# Designing a minibinder against a ribonuclease H-like protein

The target is a ribonuclease H-like protein from jawed vertebrates.

Target sequence: MRETEEVTLAAEEALLNPDLILFTDGSSFVDNGTRKAGWAVTTLHEVVEVGCLPSGTSAQQAELQALSEACRIAEGKTANIYTDSRYAFGVAHDFGQLWHKRGFLTAAGTPIRNGKEVRDLLEAMQLPQEVSIQKCNAHTKDNTIEV

Starting binder sequence: DNEEIRELRRAFSAALRRGDIELARKLLKALRKEARKSKDVRAIIIFMVASRAFDRFIEFREKREKQ

The two are predicted to dock like this:
């Protein structure tokens, strides 16, 4: 992972005239008794990209993956990326840099939860020319969409 | 890979771009039906995400109208 000591990872305020405005979704649902997971990146009007994730992937893992993929879509461009995940938002703005400095370990010296996904996100956040990661209010976040 | 899903997705996006909410809603229902019929996980994810995008679009319009 590249060092990020010179620059903040993401802008705190939305960019004024971004090239892209993206929304992220990490989905987890049950289909025929099996838990399935996926990620998606959309604009306000269009589904840009979707992907499947392995069985057993948690909602938090899916949310981190979706955010990473939005950053990859925005490579070399300016973007405002919206997540309804308080967890993913916290990783991007607060916890991720702390964990990076600590080698992605807990105080007890064990790997943090979702360490791979957190590392991937921090690295992907370096790809856009400039990025802001924003929290959108999402009451539907509290309920999994039934298929 | 499912051509019907792809066509419904495009039509849904076009309806949203035009602000044709009732058509977008109908297309979303059709997308759900085809996704369930396909038994394809990717198709189900596309429906779920389109549904969430629709809700965000409606919420965005409602906030603008209240201001």
């Amino acid at each position: 992972m590249r060092e990020t000591e010179e620059v903040t990872l993401a802008a705190e305020e939305a960019l004024l005239n971004p090239d892209l405005i993206l929304f992220t979704d990490g989905s987890s649902f049950v289909d025929n008794g099996t838990r399935k997971a996926g990620w998606a990146v959309t604009t306000l009007h269009e589904v840009v990209e979707v992907g499947c994730l392995p069985s057993g992937t948690s909602a938090q893992q899916a949310e981190l993956q979706a955010l990473s993929e939005a950053c990859r879509i925005a490579e070399g461009k300016t973007a405002n990326i919206y997540t309804d995940s308080r967890y993913a938002f916290g990783v991007a703005h607060d916890f991720g840099q702390l964990w990076h400095k600590r080698g992605f370990l807990t105080a007890a010296g064990t790997p943090i939860r979702n360490g791979k996904e957190v590392r991937d996100l921090l690295e992907a956040m370096q790809l856009p020319q400039e990025v802001s990661i924003q929290k959108c209010n999402a009451h539907t976040k509290d309920n999994t969409i039934e298929v | 890979d499912n051509e019907e899903i792809r066509e419904l997705r495009r039509a849904f996006s076009a309806a949203l771009r035009r602000g044709d909410i009732e058509l977008a809603r109908k297309l979303l229902k059709a997308l759900r039906k085809e996704a369930r019929k396909s038994k394809d996980v990717r198709a189900i994810i596309i429906f779920m995400v389109a549904s969430r995008a629709f809700d965000r679009f409606i919420e965005f319009r409602e906030k603008r109208e209240k201001q």

Every structure and outcome here is a computed prediction, and none has been confirmed by experiment.

## Binder helices 2 and 3

The first variant, Arg56→Tyr in binder helix 3, is predicted to bind worse than the starting design, our initial baseline. Arginine lies against target Phe23, forms a salt bridge with target Asp25 and hydrogen-bonds to target Thr42. Tyrosine cannot supply that positive charge, which may be why the complex no longer settles into a reliable arrangement.

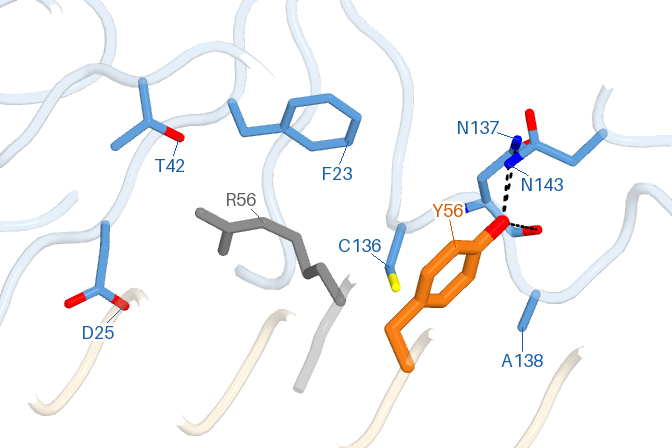
Arg56→Tyr near target Phe23, Asp25 and Thr42, with the old side chain gray, the new one orange and target residues blue. Here and below, any dashes link polar atoms that lie close in one sampled model; the text counts only contacts that most of the models share.

Next door, Phe57→Lys weakens the modelled interaction. The phenylalanine rests on Leu44 and His45 in a target loop, whereas with lysine the binder's placement is uncertain. A flexible, charged chain is probably a poor substitute for a broad nonpolar ring.

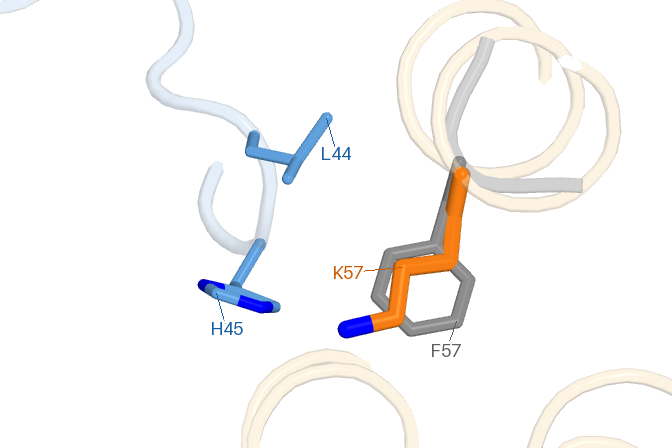
Phe57→Lys, laid onto the earlier design's pose, beside target Leu44 and His45.

Arg32→Asn, in helix 2, leaves computed binding essentially unchanged. Neither side chain keeps a lasting contact with the target, so the baseline retains arginine.

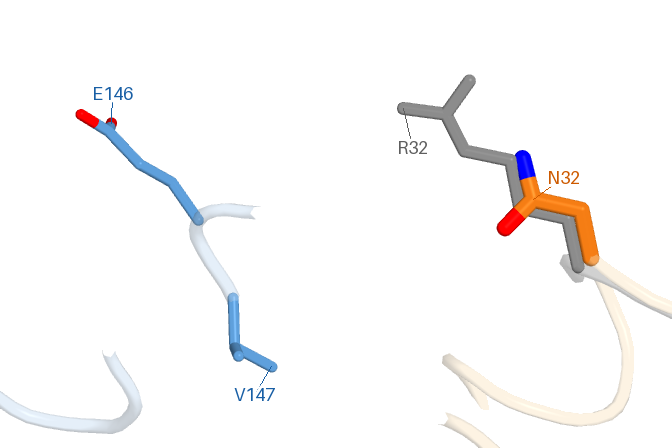
Arg32→Asn with target Glu146 and Val147.

Back in helix 3, Ile45→Tyr is expected to hurt. Isoleucine sits against the target's strands at Gly38 and Val50, and the variant cannot be placed with confidence. The bulky tyrosine ring may not fit such a close approach.

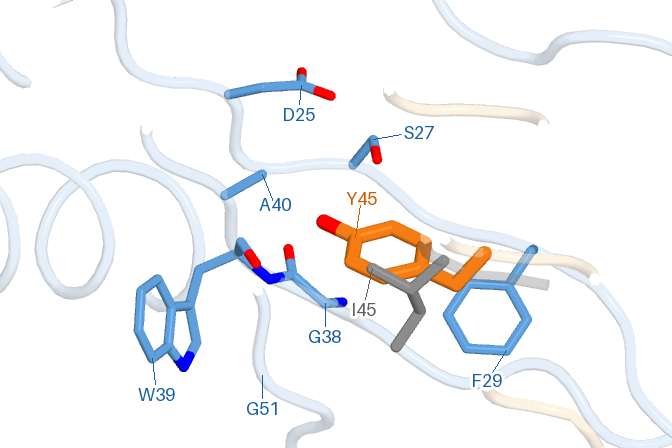
Ile45→Tyr among target Ser27, Phe29 and Gly38.

With Arg36→Ile in helix 2, computed binding goes up. The arginine has no consistent partner, but isoleucine meets target Ile145, as binder Ile44 now does too. Binder Arg52 loses its packing against target Asp25, a cost that the new hydrophobic patch seems to outweigh. This variant becomes the baseline.

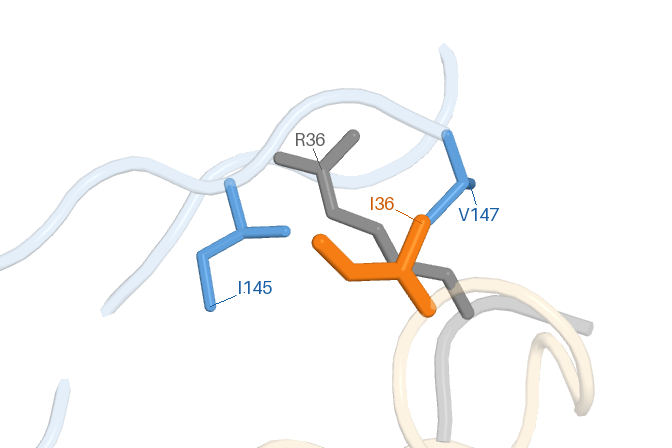
Arg36→Ile beside target Ile145 and Val147.

## The middle of helix 3

Ile45→Leu scores above the baseline and is carried forward. Leucine keeps isoleucine's contacts with target Phe29 and Val50 but leaves Gly38. Its neighbours adjust: binder Val41 moves from target Lys36 to Asp31, binder Ile44 leaves target Phe29, and binder Arg42 trades a hydrogen bond to the target's Val50 backbone for a salt bridge with Glu49. Leucine branches farther from the backbone than isoleucine, which may let the helix sit more comfortably.

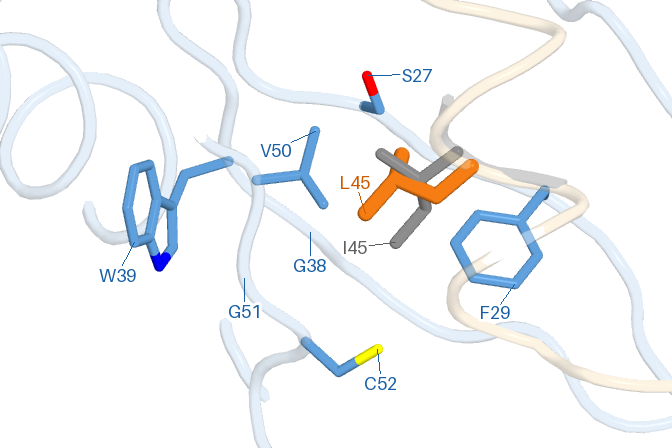
Ile45→Leu with target Phe29, Gly38 and Val50.

Ala50→Ile makes the modelled interaction weaker. Alanine only grazes target Val47, and isoleucine makes firm contact with it. However, binder Arg9 loses its hydrogen bond to that residue's backbone, and the links from binder Val41 and Arg42 to target Asp31 and Glu49 disappear. In this setting, filling the gap appears to cost more than it returns.

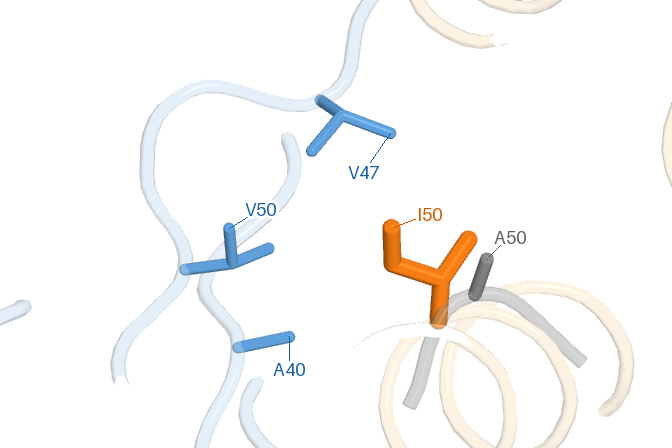
Ala50→Ile near target Val47 and Val50, with the old binder laid onto the new pose.

The Leu45→Phe variant is predicted to bind worse. The ring stays on target Phe29 and reaches Ser27, Ala37 and Gly38, but gives up Val50. Binder Arg42 swaps its salt bridge back for the backbone hydrogen bond. Together with the tyrosine result, this suggests that position 45 suits an aliphatic side chain better than an aromatic one.

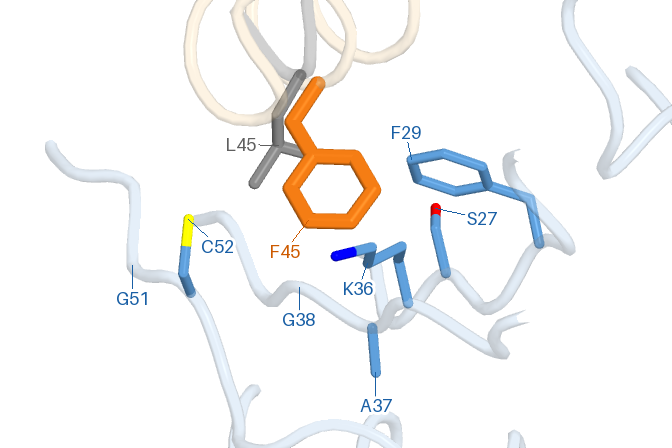
Leu45→Phe among target Ser27, Phe29, Ala37 and Gly38.

Phe47→Met sends computed binding sharply down. In the baseline, phenylalanine leans on target Ile145; with methionine, no dependable binding arrangement emerges. Both are hydrophobic, so the ring's rigid shape may be what counts, perhaps also in supporting the binder's own fold.

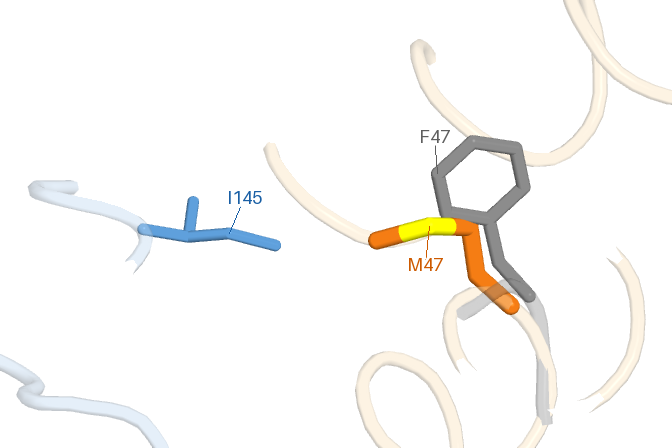
Phe47→Met beside target Ile145.

## Helix 1 and the target's His45

Leu16→Ala is expected to hurt. Leucine covers target His45, while alanine hardly reaches it. The shorter side chain probably leaves the histidine ring less well buried.

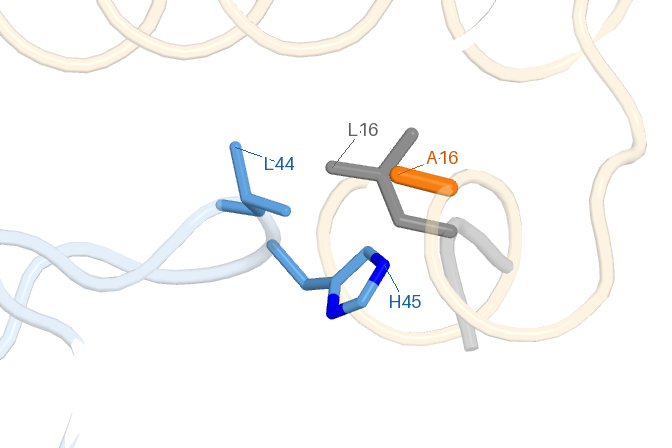
Leu16→Ala with target Leu44 and His45.

Ser13→Thr scores far below the baseline. Serine hydrogen-bonds to the backbone of target His45 and nestles against Glu46, but the threonine variant has no trustworthy placement. Because threonine keeps the hydroxyl, its extra methyl group is the likely obstacle.

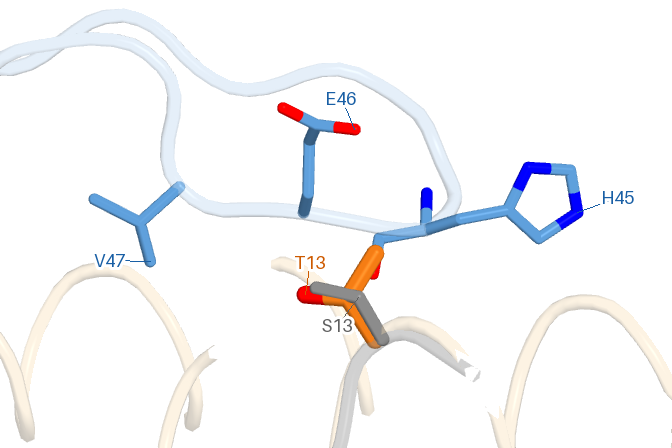
Ser13→Thr, laid onto the earlier design's pose, beside target His45, Glu46 and Val47.

## Along helix 3

The combination Val41→Gly/Arg42→Phe/Leu45→His is predicted to bind much worse. Glycine largely relinquishes valine's hold on target Phe29, Asp31 and Cys52. Phenylalanine spreads over target Phe29 and Val50 to Cys52 but cannot keep the salt bridge to Glu49, and histidine hydrogen-bonds to target Ser27 while leaving Val50. Binder Ile46 and Met48 also lose their packing, and binder Asp40 comes near the like-charged target Asp31. No single replacement can be blamed.

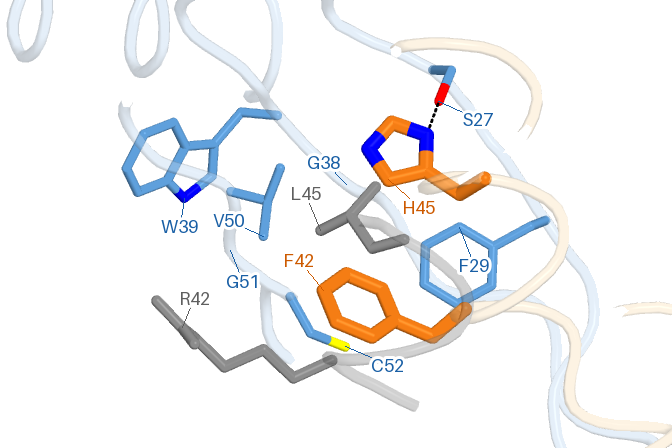
Leu45→His and Arg42→Phe with target Ser27, Phe29, Val50 and Cys52.

Computed binding also falls with Ala50→Tyr. Like isoleucine, tyrosine closes the gap to target Val47, and again binder Arg9 loses its backbone hydrogen bond and binder Arg42 its salt bridge. Enlarging position 50 alone seems to disturb the surrounding polar contacts.

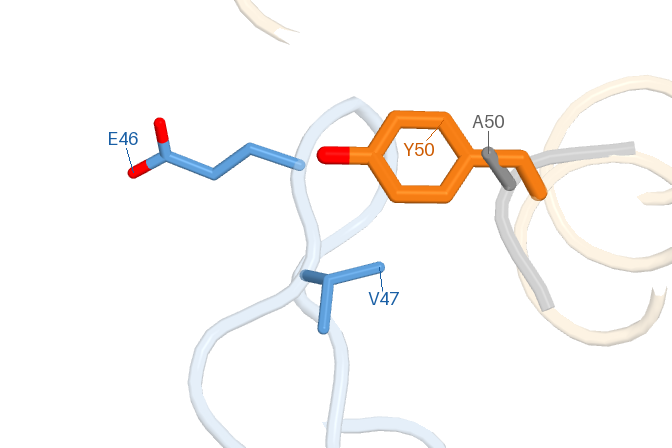
Ala50→Tyr beside target Glu46 and Val47.

Ile44→Arg strengthens the modelled interaction and gives a new baseline. Isoleucine touches target Ile145 and Val147. Arginine leaves Ile145 but keeps Val147, while forming a salt bridge with target Asp31 and a hydrogen bond to the backbone of target Val30. Its long stem and charged tip appear well suited to a spot where nonpolar and acidic surfaces meet.

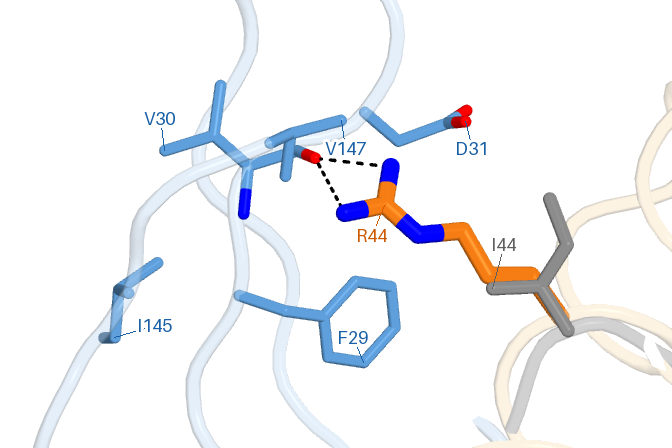
Ile44→Arg with target Val30, Asp31, Ile145 and Val147.

## Around the target's Leu44–Val47 loop

Leu16→Ile is expected to hurt badly. Leucine's contact with target His45 gives way to a complex whose geometry is in doubt. The two side chains are the same size, so this result and the alanine one suggest that the position needs leucine's shape as well as its reach.

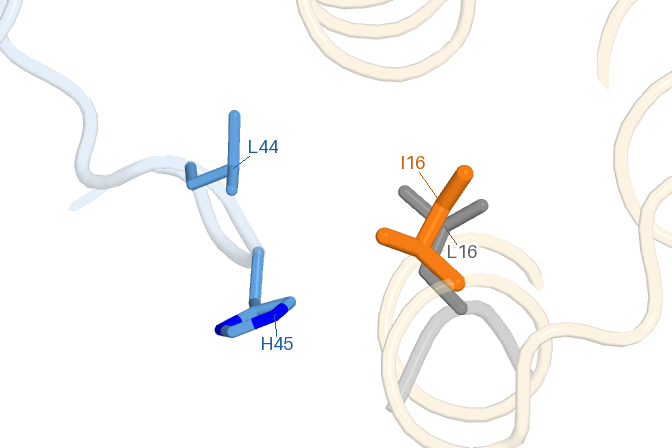
Leu16→Ile beside target Leu44 and His45.

Leu16→Ile/Val49→Ile/Ala53→Ile likewise scores far below the baseline. Here binder Ile16 does touch target His45, and binder Ile49 gains target Asp25 while leaving Val50. Where alanine merely brushes target Leu44, binder Ile53 reaches target Thr42, His45, Glu46 and Val47. Meanwhile, binder Arg9 and Arg44 lose their hydrogen bonds to the target backbone. Leu16→Ile is a plausible culprit given its effect alone, though the others may contribute.

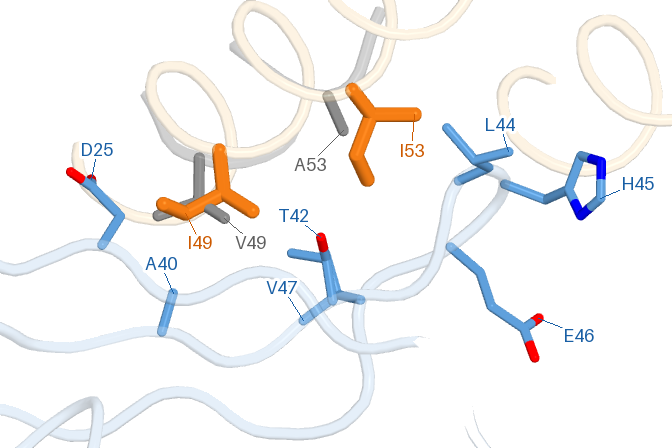
Val49→Ile and Ala53→Ile with target Asp25, Ala40, Thr42 and Val47.

Arg9→Glu/Ala50→Ile/Ala53→Ile is predicted to bind better, and all three replacements enter the baseline. Glutamate gives up arginine's hydrogen bond to the target's Val47 backbone and scarcely contacts that residue. Binder Ile50 presses on target Val47, and binder Ile53 again fills in against target Thr42 and His45 to Val47. Hydrogen bonds from binder Arg44 to target Val30 and from binder Arg56 to target Thr42 are lost.

Hydrophobic packing around the loop may more than repay these losses, but the credit belongs to the set. Ala50→Ile scores lower when tried alone on an earlier baseline, a reminder that a replacement's effect can depend on its neighbours.

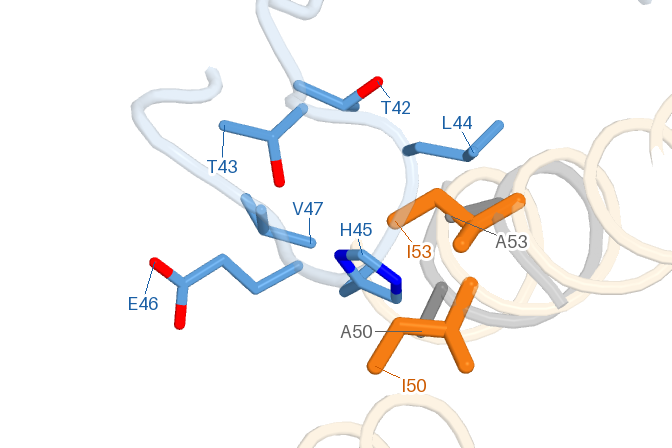
Ala53→Ile and Ala50→Ile with target Thr42, His45, Glu46 and Val47.

## The flanks of helix 3

Val41→Ser scores about level with the baseline and is not kept. Valine touches target Phe29 and Asp31, whereas serine touches only Asp31. This position's contact with the ring seems to matter little.

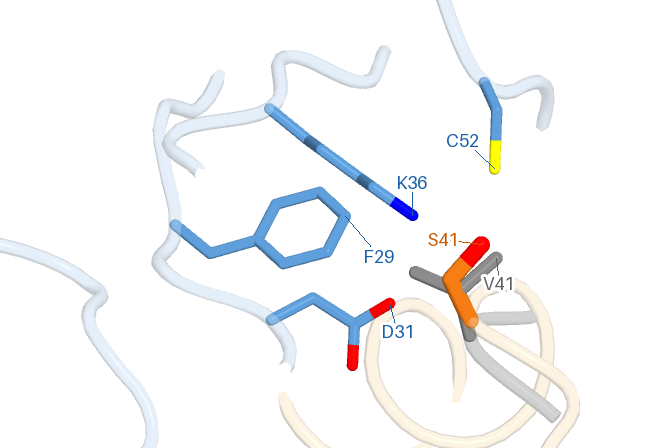
Val41→Ser near target Phe29 and Asp31.

With Val41→Ser/Val49→Ile/Phe57→Val, the modelled interaction gets weaker. The binder shifts on the target, and serine is left skimming target Asp31 and Lys36. Binder Ile49 leaves target Val47 and spreads toward Asp25, Ser27, Gly38 and Trp39, while binder Val57 exchanges target His45 for Phe23. Binder Ser13 loses its backbone hydrogen bond, and binder Arg42 and Leu45 slip off target Val50. Since Val41→Ser alone changes little, the other two replacements are likelier causes, but their effects cannot be separated.

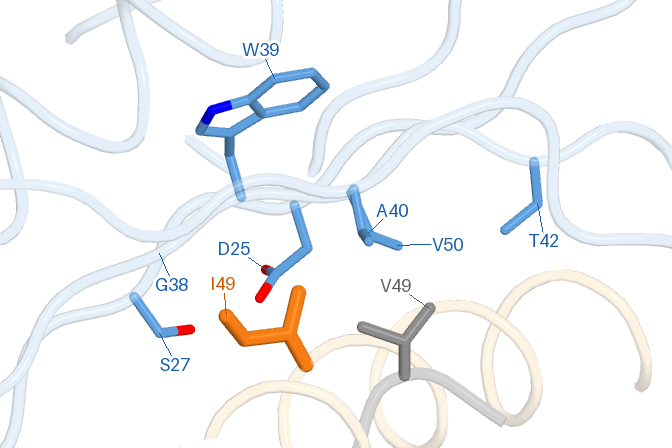
Val49→Ile among target Asp25, Ser27, Gly38, Trp39 and Ala40.

## What this target wants from a binder

The best design carries Arg9→Glu/Arg36→Ile/Ile44→Arg/Leu45→Ile's reverse, that is, Ile45→Leu, together with Ala50→Ile/Ala53→Ile. It is predicted to bind far better than the start, with a confidently modelled interface.

Final binder sequence: DNEEIRELERAFSAALRRGDIELARKLLKALRKEAIKSKDVRARLIFMVISRIFDRFIEFREKREKQ

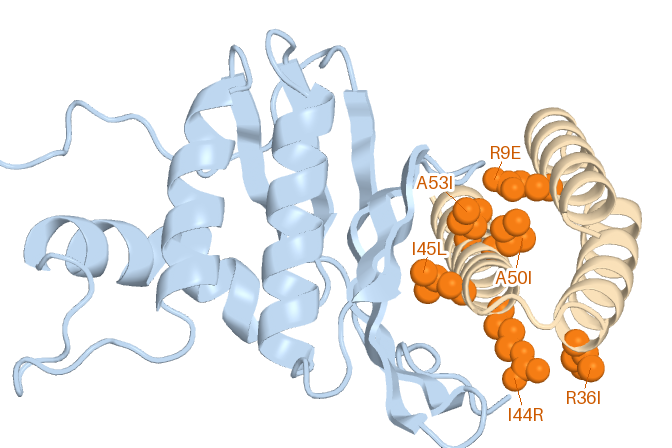
The whole final complex, with the target pale blue, the binder pale orange and the side chains that differ from the start as orange spheres.

The predictions favor a binder that closely surrounds the target's Leu44–Val47 loop. From helix 1, that means a small hydrogen-bonding Ser13, Leu16 against target His45, and Arg17 paired with target Glu46. From helix 3, it means the nonpolar rings of Phe57 and Phe60, plus Ile50 and Ile53, which are favored as a set with Glu9.

Across the target's strands, the favored side chains are moderately sized and nonpolar: binder Leu45 and Ile46 on target Val50, binder Met48 on target Phe29, and binder Val49 on target Ala40 and Val47. Positive charges belong by the target's acids, with binder Arg52 and Arg56 at Asp25 and binder Arg44 at Asp31. Binder Ile36 and Phe47 are also favored, although their earlier contacts with target Ile145 are not evident in the final interface. Binder positions 32 and 41 tolerate the small polar replacements tried.

The predictions argue against aromatic rings at binder position 45, enlarging position 50 alone, and replacing Arg56 with tyrosine or Phe57 with lysine. They also warn against the seemingly gentle Ser13→Thr, Leu16→Ile and Phe47→Met, which keep much of the chemistry but change the shape.